Biochemist: This site mixes acidic side chains with greasy, aromatic ones, so a binder has to deal with charge and water-shy surface together. The target is a putative TIGR02646 family protein from Leptotrichia, possibly one domain of it, and the binder is a nanobody.

Target: MITEIFLTSCSDENTCGHWKQSDWDNKLFINPVEENPEEYFSYSIRTGKIIPKEEIGLKYEKAIKTIEILNLNENKLCEYRKKYINQIINSIRNFKNDDEKIEIINYFDELPTLKKFLIGNIKIL

Starting nanobody: QVQLVESGGGLVQAGGSLRLSCAASGSVSSIKSMGWYRQAPGKQRDFLAVILRSGRAIYADSVKGRFTISRDNAKNTAYLQMNSLKVEDTAVYYCAAKSPRDPYGLYWGQGTQVTVSS

The two are predicted to dock like this:
Amino acid sequence: MITEIFLTSCSDENTCGHWKQSDWDNKLFINPVEENPEEYFSYSIRTGKIIPKEEIGLKYEKAIKTIEILNLNENKLCEYRKKYINQIINSIRNFKNDDEKIEIINYFDELPTLKKFLIGNIKIL
Amino acid sequence: QVQLVESGGGLVQAGGSLRLSCAASGSVSSIKSMGWYRQAPGKQRDFLAVILRSGRAIYADSVKGRFTISRDNAKNTAYLQMNSLKVEDTAVYYCAAKSPRDPYGLYWGQGTQVTVSS
Repeated sequence: MITEIFLTSCSDENTCGHWKQSDWDNKLFINPVEENPEEYFSYSIRTGKIIPKEEIGLKYEKAIKTIEILNLNENKLCEYRKKYINQIINSIRNFKNDDEKIEIINYFDELPTLKKFLIGNIKIL
Repeated sequence: QVQLVESGGGLVQAGGSLRLSCAASGSVSSIKSMGWYRQAPGKQRDFLAVILRSGRAIYADSVKGRFTISRDNAKNTAYLQMNSLKVEDTAVYYCAAKSPRDPYGLYWGQGTQVTVSS
């Protein structure tokens, strides 16, 4: 959820504490208290990248700026998401029933926002 | 609404075996799956295995071949047979069950300690 996307970036060294005042722009930065990250972000299953959900407009620009400021696609983060995605795909590949796949996926309790995205895209897994 | 109680933990020598049990009570007719996790001190909780009501099971790579999950649907109980135990298997082991009311929620047990000595 909000914690997953924003705190994962902050735990990546000490950069979060110093950018907050100079990088906050109420128009271009997603406020996790007031806004739902799921409206702004999607994922690349193949690469583990966080990508904008919209293709143009204010939501797109806010998503791009947030990804840039928080460095959400740093190599270690993308590899972590890829590993998580691959663990889930490998666990469900031998099941035909989407309900059984979703039941299994719910036992993976890391990266809950990414997990929710995968469940919502169960047909292409 | 559902309570999960783990048992069977303890101290065992490396190479040994233990069988954990997880008894479910309360609104148990809603339970479709049960699973096992573990958490070592200072580490994140790790998924180990899940078993569906049908008896089909999935294992994490780290325990595949050594651990076997099973269930007795009449008793609403899941078991984790742990063989060829290693010191690295030392952790608190938690049972979990999927809540039908929350697609992302699990019921959790209190945990049982497993300590593997060398």

Structural biologist: All structures and binding outcomes here are computed, and none is measured. Numbering runs sequentially along each chain, not by an antibody scheme. The changed residues are always the binder's, and the partners they touch are the target's. Each step builds on the reference, meaning the best design so far.

Biochemist: We begin with G35→N in CDR1, where glycine only grazes the target's Y107. What happens?

Structural biologist: The variant is expected to be a weaker binder, so the starting design remains the reference. No reliable pose emerges; there may be little room for a side chain here.

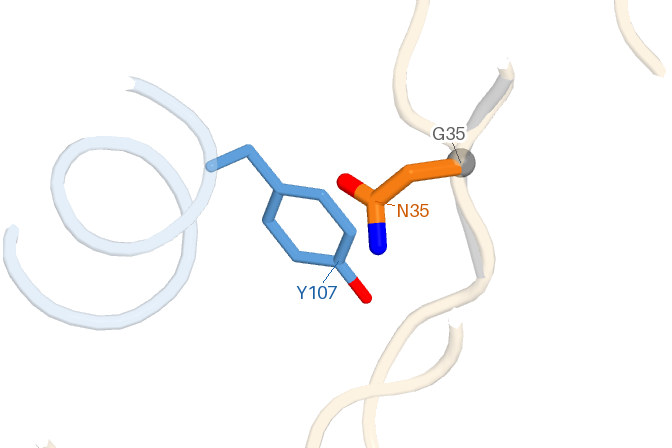
G35→N near target Y107, with the old side chain gray, the new one orange and target residues blue. Dashes in these pictures mark polar contacts in a single prediction; the text follows the consensus of the predictions, so the two can differ.

Biochemist: Next come I31→S in CDR1, with P103→G and L106→K in CDR3. I31 has no steady partner, P103's backbone hydrogen-bonds to N106, and L106 rests against Y107.

Structural biologist: We expect a much stronger binder, and it becomes the reference. The pose shifts. K106 still lies against Y107, now hydrogen-bonding to its backbone and forming a salt bridge with D109, while S31 and G103 make no lasting contact. The charge pair plausibly helps, but the changes share the credit.

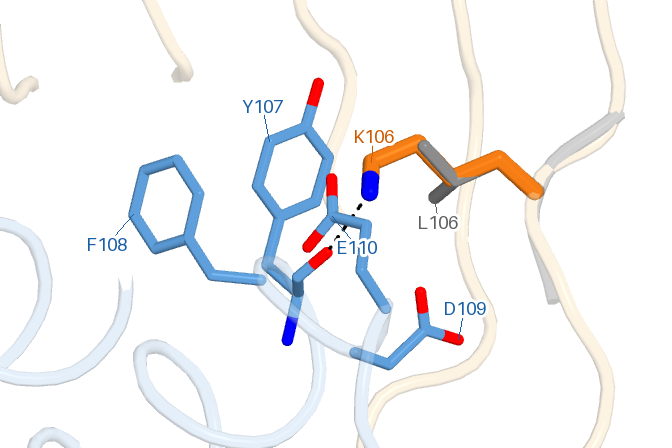
L106→K beside target Y107, F108, D109 and E110.

Biochemist: What about L52→N in CDR2 with K106→M? The leucine contacts F95, E103 and I104, and the lysine pairs with D109.

Structural biologist: That combination is expected to bind far more weakly and is dropped. Its placement is uncertain, but losing either a greasy contact or a charge could be responsible.

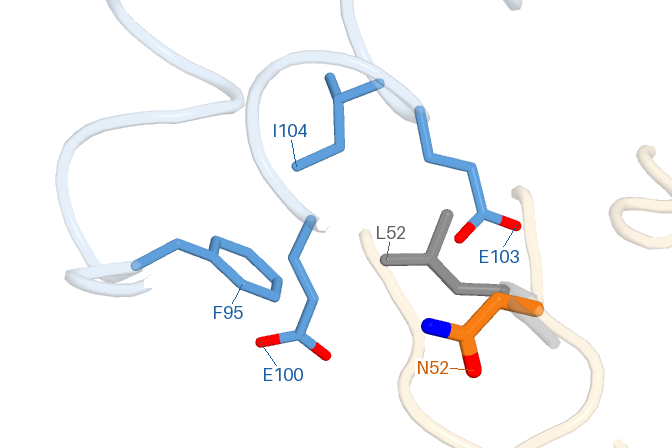
L52→N near target F95, E100, E103 and I104.

Biochemist: Now K98→R in CDR3. This lysine touches N106 and Y107 and pairs with D109, close to the target's positive K115.

Structural biologist: A stronger binder is expected, and R98 enters the reference. In a shifted pose, arginine keeps N106 and Y107 but takes E103 as its salt-bridge partner, while the binder's S33 regains hydrogen bonds to Y107 lost in the earlier shift. Its longer reach and escape from K115 may both help.

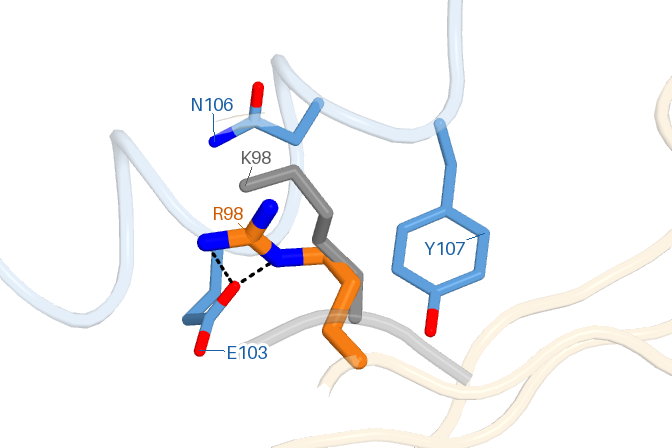
K98→R with target E103, N106 and Y107.

Biochemist: And S33→T in CDR1? Serine sits against E103 and Y107, bonding to the tyrosine through both side chain and backbone.

Structural biologist: The expectation is a much weaker binder, so serine stays. Threonine hydrogen-bonds to E103 but loses the bonds to Y107, and the framework's Y37 and F47 lose contacts with that tyrosine too. The extra methyl probably disturbs a tight fit.

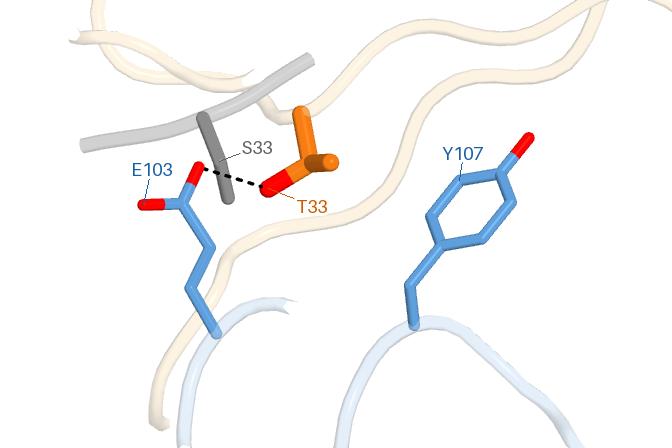
S33→T beside target E103 and Y107.

Biochemist: Then G35→E, S54→G in CDR2 and Y104→F in CDR3. G35 skims Y107, S54 skims E100, and Y104 leans on I119.

Structural biologist: Far weaker binding is expected, and none is kept. Without a dependable pose I can only suspect the glutamate, given the earlier result with asparagine there.

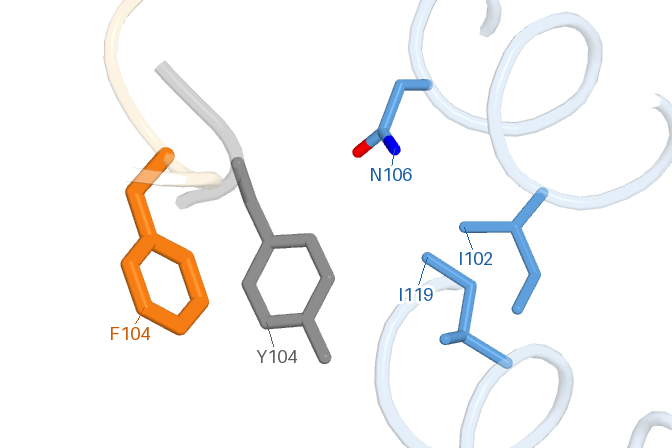
Y104→F near target I102, N106 and I119.

Biochemist: How about K32→R in CDR1, L52→N and S54→G? K32 touches E103, L52 covers E100 and E103, and S54 has that faint contact with E100.

Structural biologist: This is expected to be a much weaker binder and is set aside. It finds no convincing pose. L52→N recurs, hinting that leucine's hydrocarbon matters, but so does S54→G, and neither appears alone.

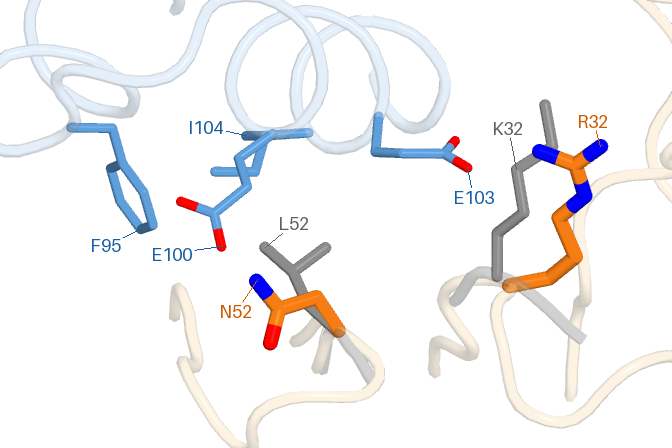
L52→N and K32→R near target F95, E100, E103 and I104.

Biochemist: Take G35→S, with A96→S and Y104→W in CDR3. G35 and A96 hardly reach Y107, and Y104 contacts I119.

Structural biologist: The reference holds, as we expect a far weaker binder. No trustworthy pose results. Even serine may crowd position 35, though the other changes blur that inference.

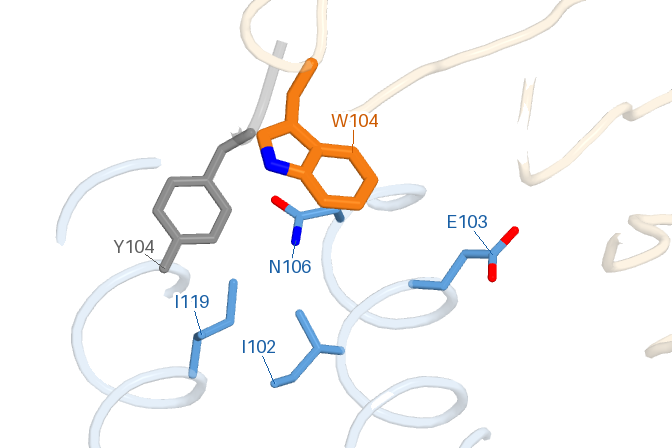
Y104→W near target I102, E103, N106 and I119.

Biochemist: What of I58→S in CDR2 with Y104→R? Isoleucine lies against S91, F95 and I104, and tyrosine against I119.

Structural biologist: Together they give what is expected to be a stronger binder, our new reference. S58 hydrogen-bonds to S91's backbone and still touches F95 and I104, while R104 has no stable partner. The binder's V50 picks up I104, and its D61 bonds to N90. A smaller residue 58 may let the surfaces settle closer, though neither change is isolated.

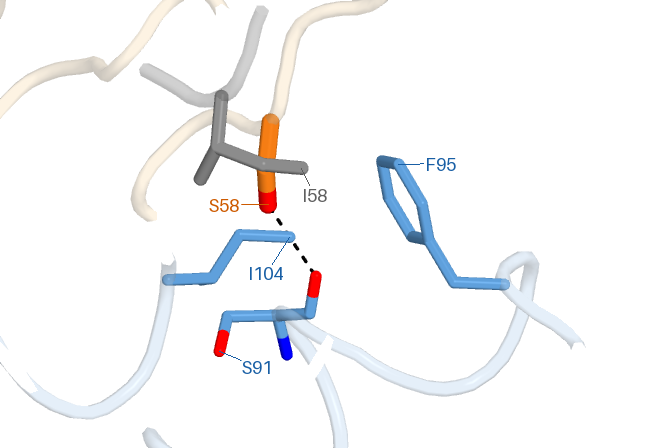
I58→S with target S91, F95 and I104.

Biochemist: Now S33→T, A57→M in CDR2 and S58→W. S33 bonds to E103 and Y107, A57 brushes F95, and S58 bonds to S91.

Structural biologist: Expected binding is much weaker, so all are discarded. T33 again loses the Y107 bonds, and M57 still only brushes F95. W58 meets Q87, S91 and F108 but leaves F95 and I104. Threonine alone could account for the drop.

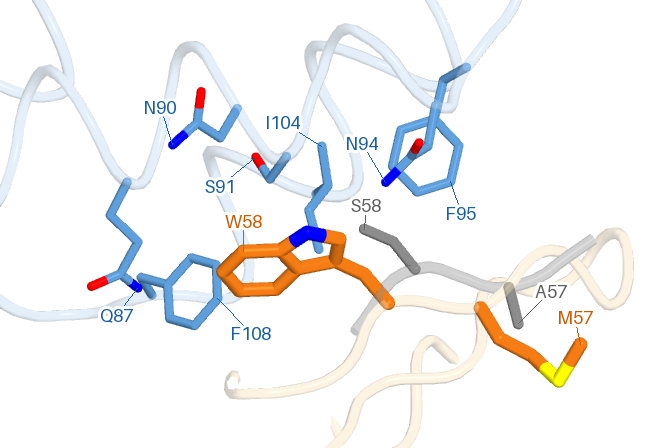
S58→W and A57→M near target Q87, S91, F95, I104 and F108.

Biochemist: And S58→A by itself, removing the hydroxyl that bonds to S91's backbone?

Structural biologist: It is expected to be an equally good binder, and the reference keeps serine. Alanine touches S91 and I104 without that hydrogen bond, suggesting that smallness matters more than the hydroxyl.

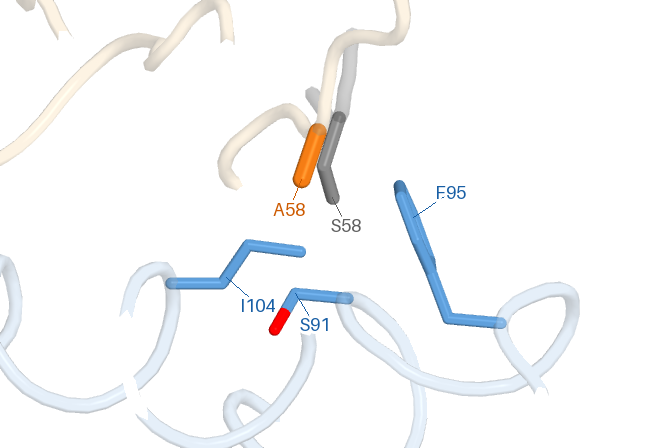
S58→A with target S91, F95 and I104.

Biochemist: S33→K puts a positive charge where serine bonds to E103 and Y107. How does it fare?

Structural biologist: We expect a far weaker binder and retain serine. No pose is credible. Despite the nearby acid, lysine is probably too large for the space.

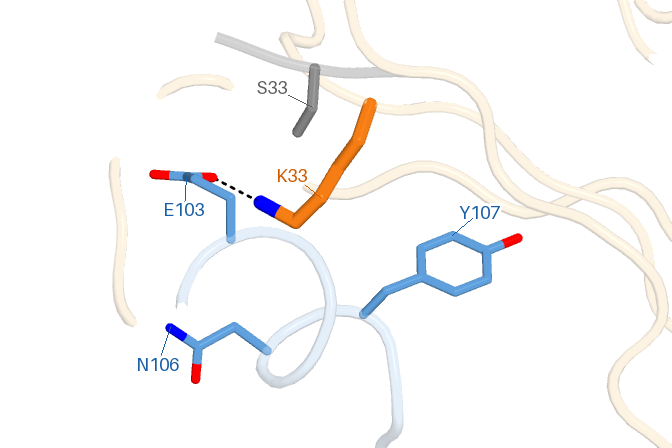
S33→K near target E103, N106 and Y107.

Biochemist: Consider K106→H. Lysine now bonds to N106's backbone, lies on Y107 and forms a salt bridge with D109.

Structural biologist: Histidine is expected to make a weaker binder, so lysine stays. H106 hydrogen-bonds to D109 and Y107's backbone, but the salt bridge goes, as does S33's backbone bond to Y107. A mostly neutral ring seems a poor substitute for a full charge.

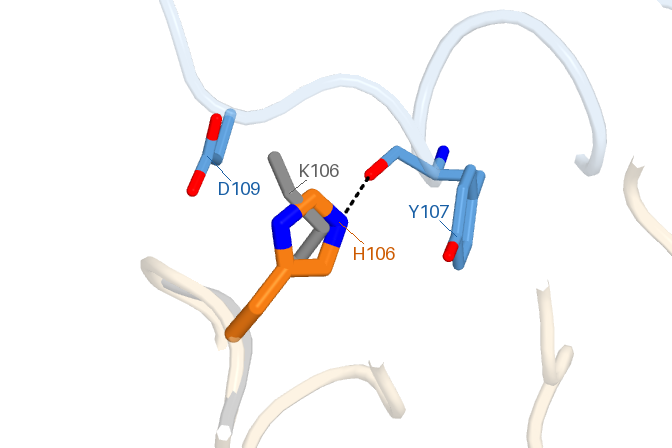
K106→H beside target Y107 and D109.

Biochemist: Next, V50→E in CDR2 with S58→W. Valine presses against I104 and Y107, while serine meets S91, F95 and I104.

Structural biologist: A much weaker binder is the expectation, and neither carries forward. The pose is unresolved. Burying a carboxylate against greasy residues is likely costly, and tryptophan may add crowding.

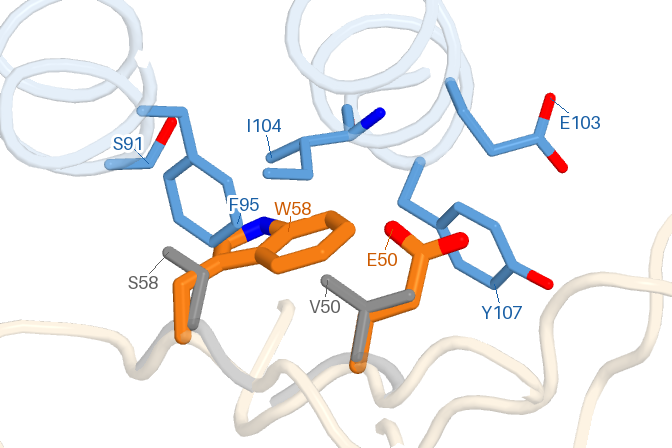
S58→W and V50→E near target S91, F95, E103, I104 and Y107.

Biochemist: What about K32→Y, V50→M and R98→Y? K32 touches E103, V50 touches I104 and Y107, and R98 pairs with E103 beside N106 and Y107.

Structural biologist: The reference stands, because this is expected to be a far weaker binder. Y32 has no steady contact, M50 adds E103 to valine's partners, and Y98 keeps N106 and Y107 but cannot form the salt bridge. Removing positive charge around E103 is a plausible cause.

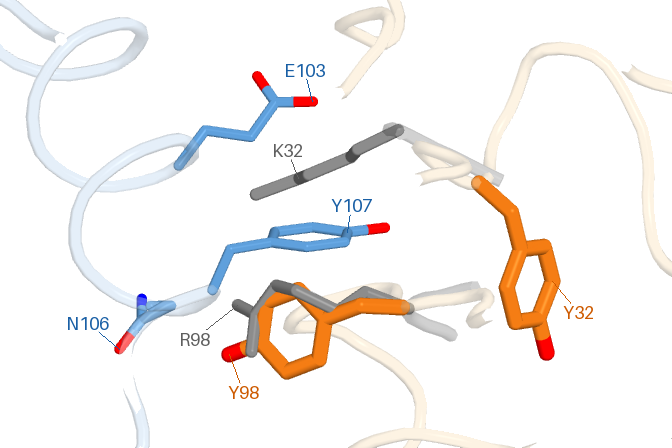
R98→Y and K32→Y near target E103, N106 and Y107.

Biochemist: And S33→F with S58→I? These serines hydrogen-bond to E103 and Y107, and to S91, respectively.

Structural biologist: They are expected to yield a much weaker binder and are not adopted. The binder has no well-defined placement. Isoleucine restores the starting residue, so I mainly suspect the bulky ring at 33.

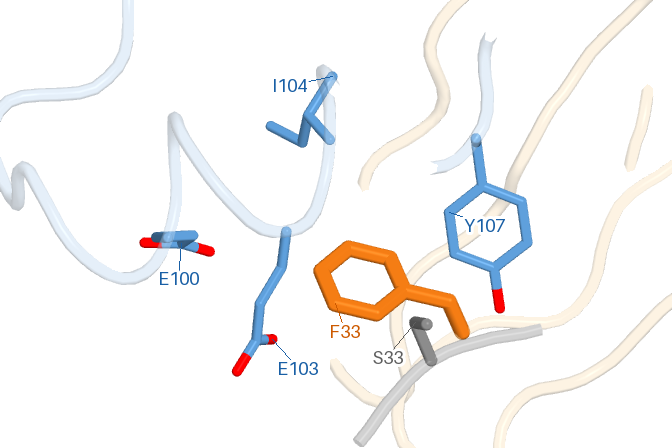
S33→F near target E100, E103, I104 and Y107.

Biochemist: Which design comes out best overall?

Structural biologist: The one carrying I31→S, I58→S, K98→R, P103→G, Y104→R and L106→K. It is expected to be a much stronger binder than the start, with a confidently modelled interface.

Final nanobody: QVQLVESGGGLVQAGGSLRLSCAASGSVSSSKSMGWYRQAPGKQRDFLAVILRSGRASYADSVKGRFTISRDNAKNTAYLQMNSLKVEDTAVYYCAARSPRDGRGKYWGQGTQVTVSS

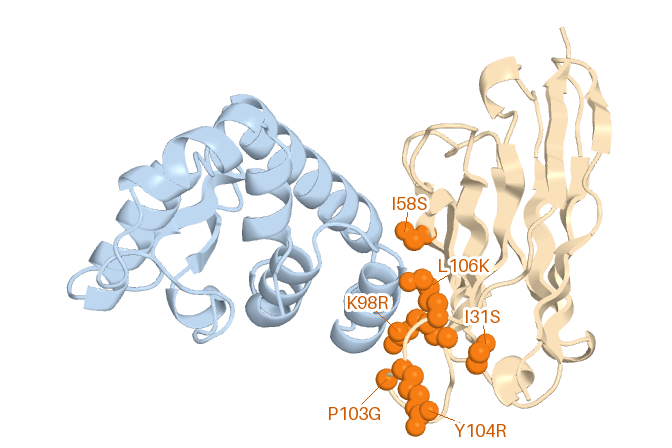
The final complex, with the target pale blue, the binder pale orange and side chains that differ from the start as orange spheres.

Biochemist: So what does this target want from a binder?

Structural biologist: The predictions favor a snug enclosure for the target's Y107, built from the binder's S33, Y37, F47 and V50, with positive side chains around it: R98 for E103, K106 for D109 and the unchanged R56 for E100. They favor serine at 33, glycine at 35 and a small residue, serine or alanine, at 58. Hydrophobic V50 and L52 also look worth keeping, although they change only in combinations. Avoid enlarging 33 or 35, putting an acid against the target's I104 and Y107, or giving up the positive charges at 98 and 106.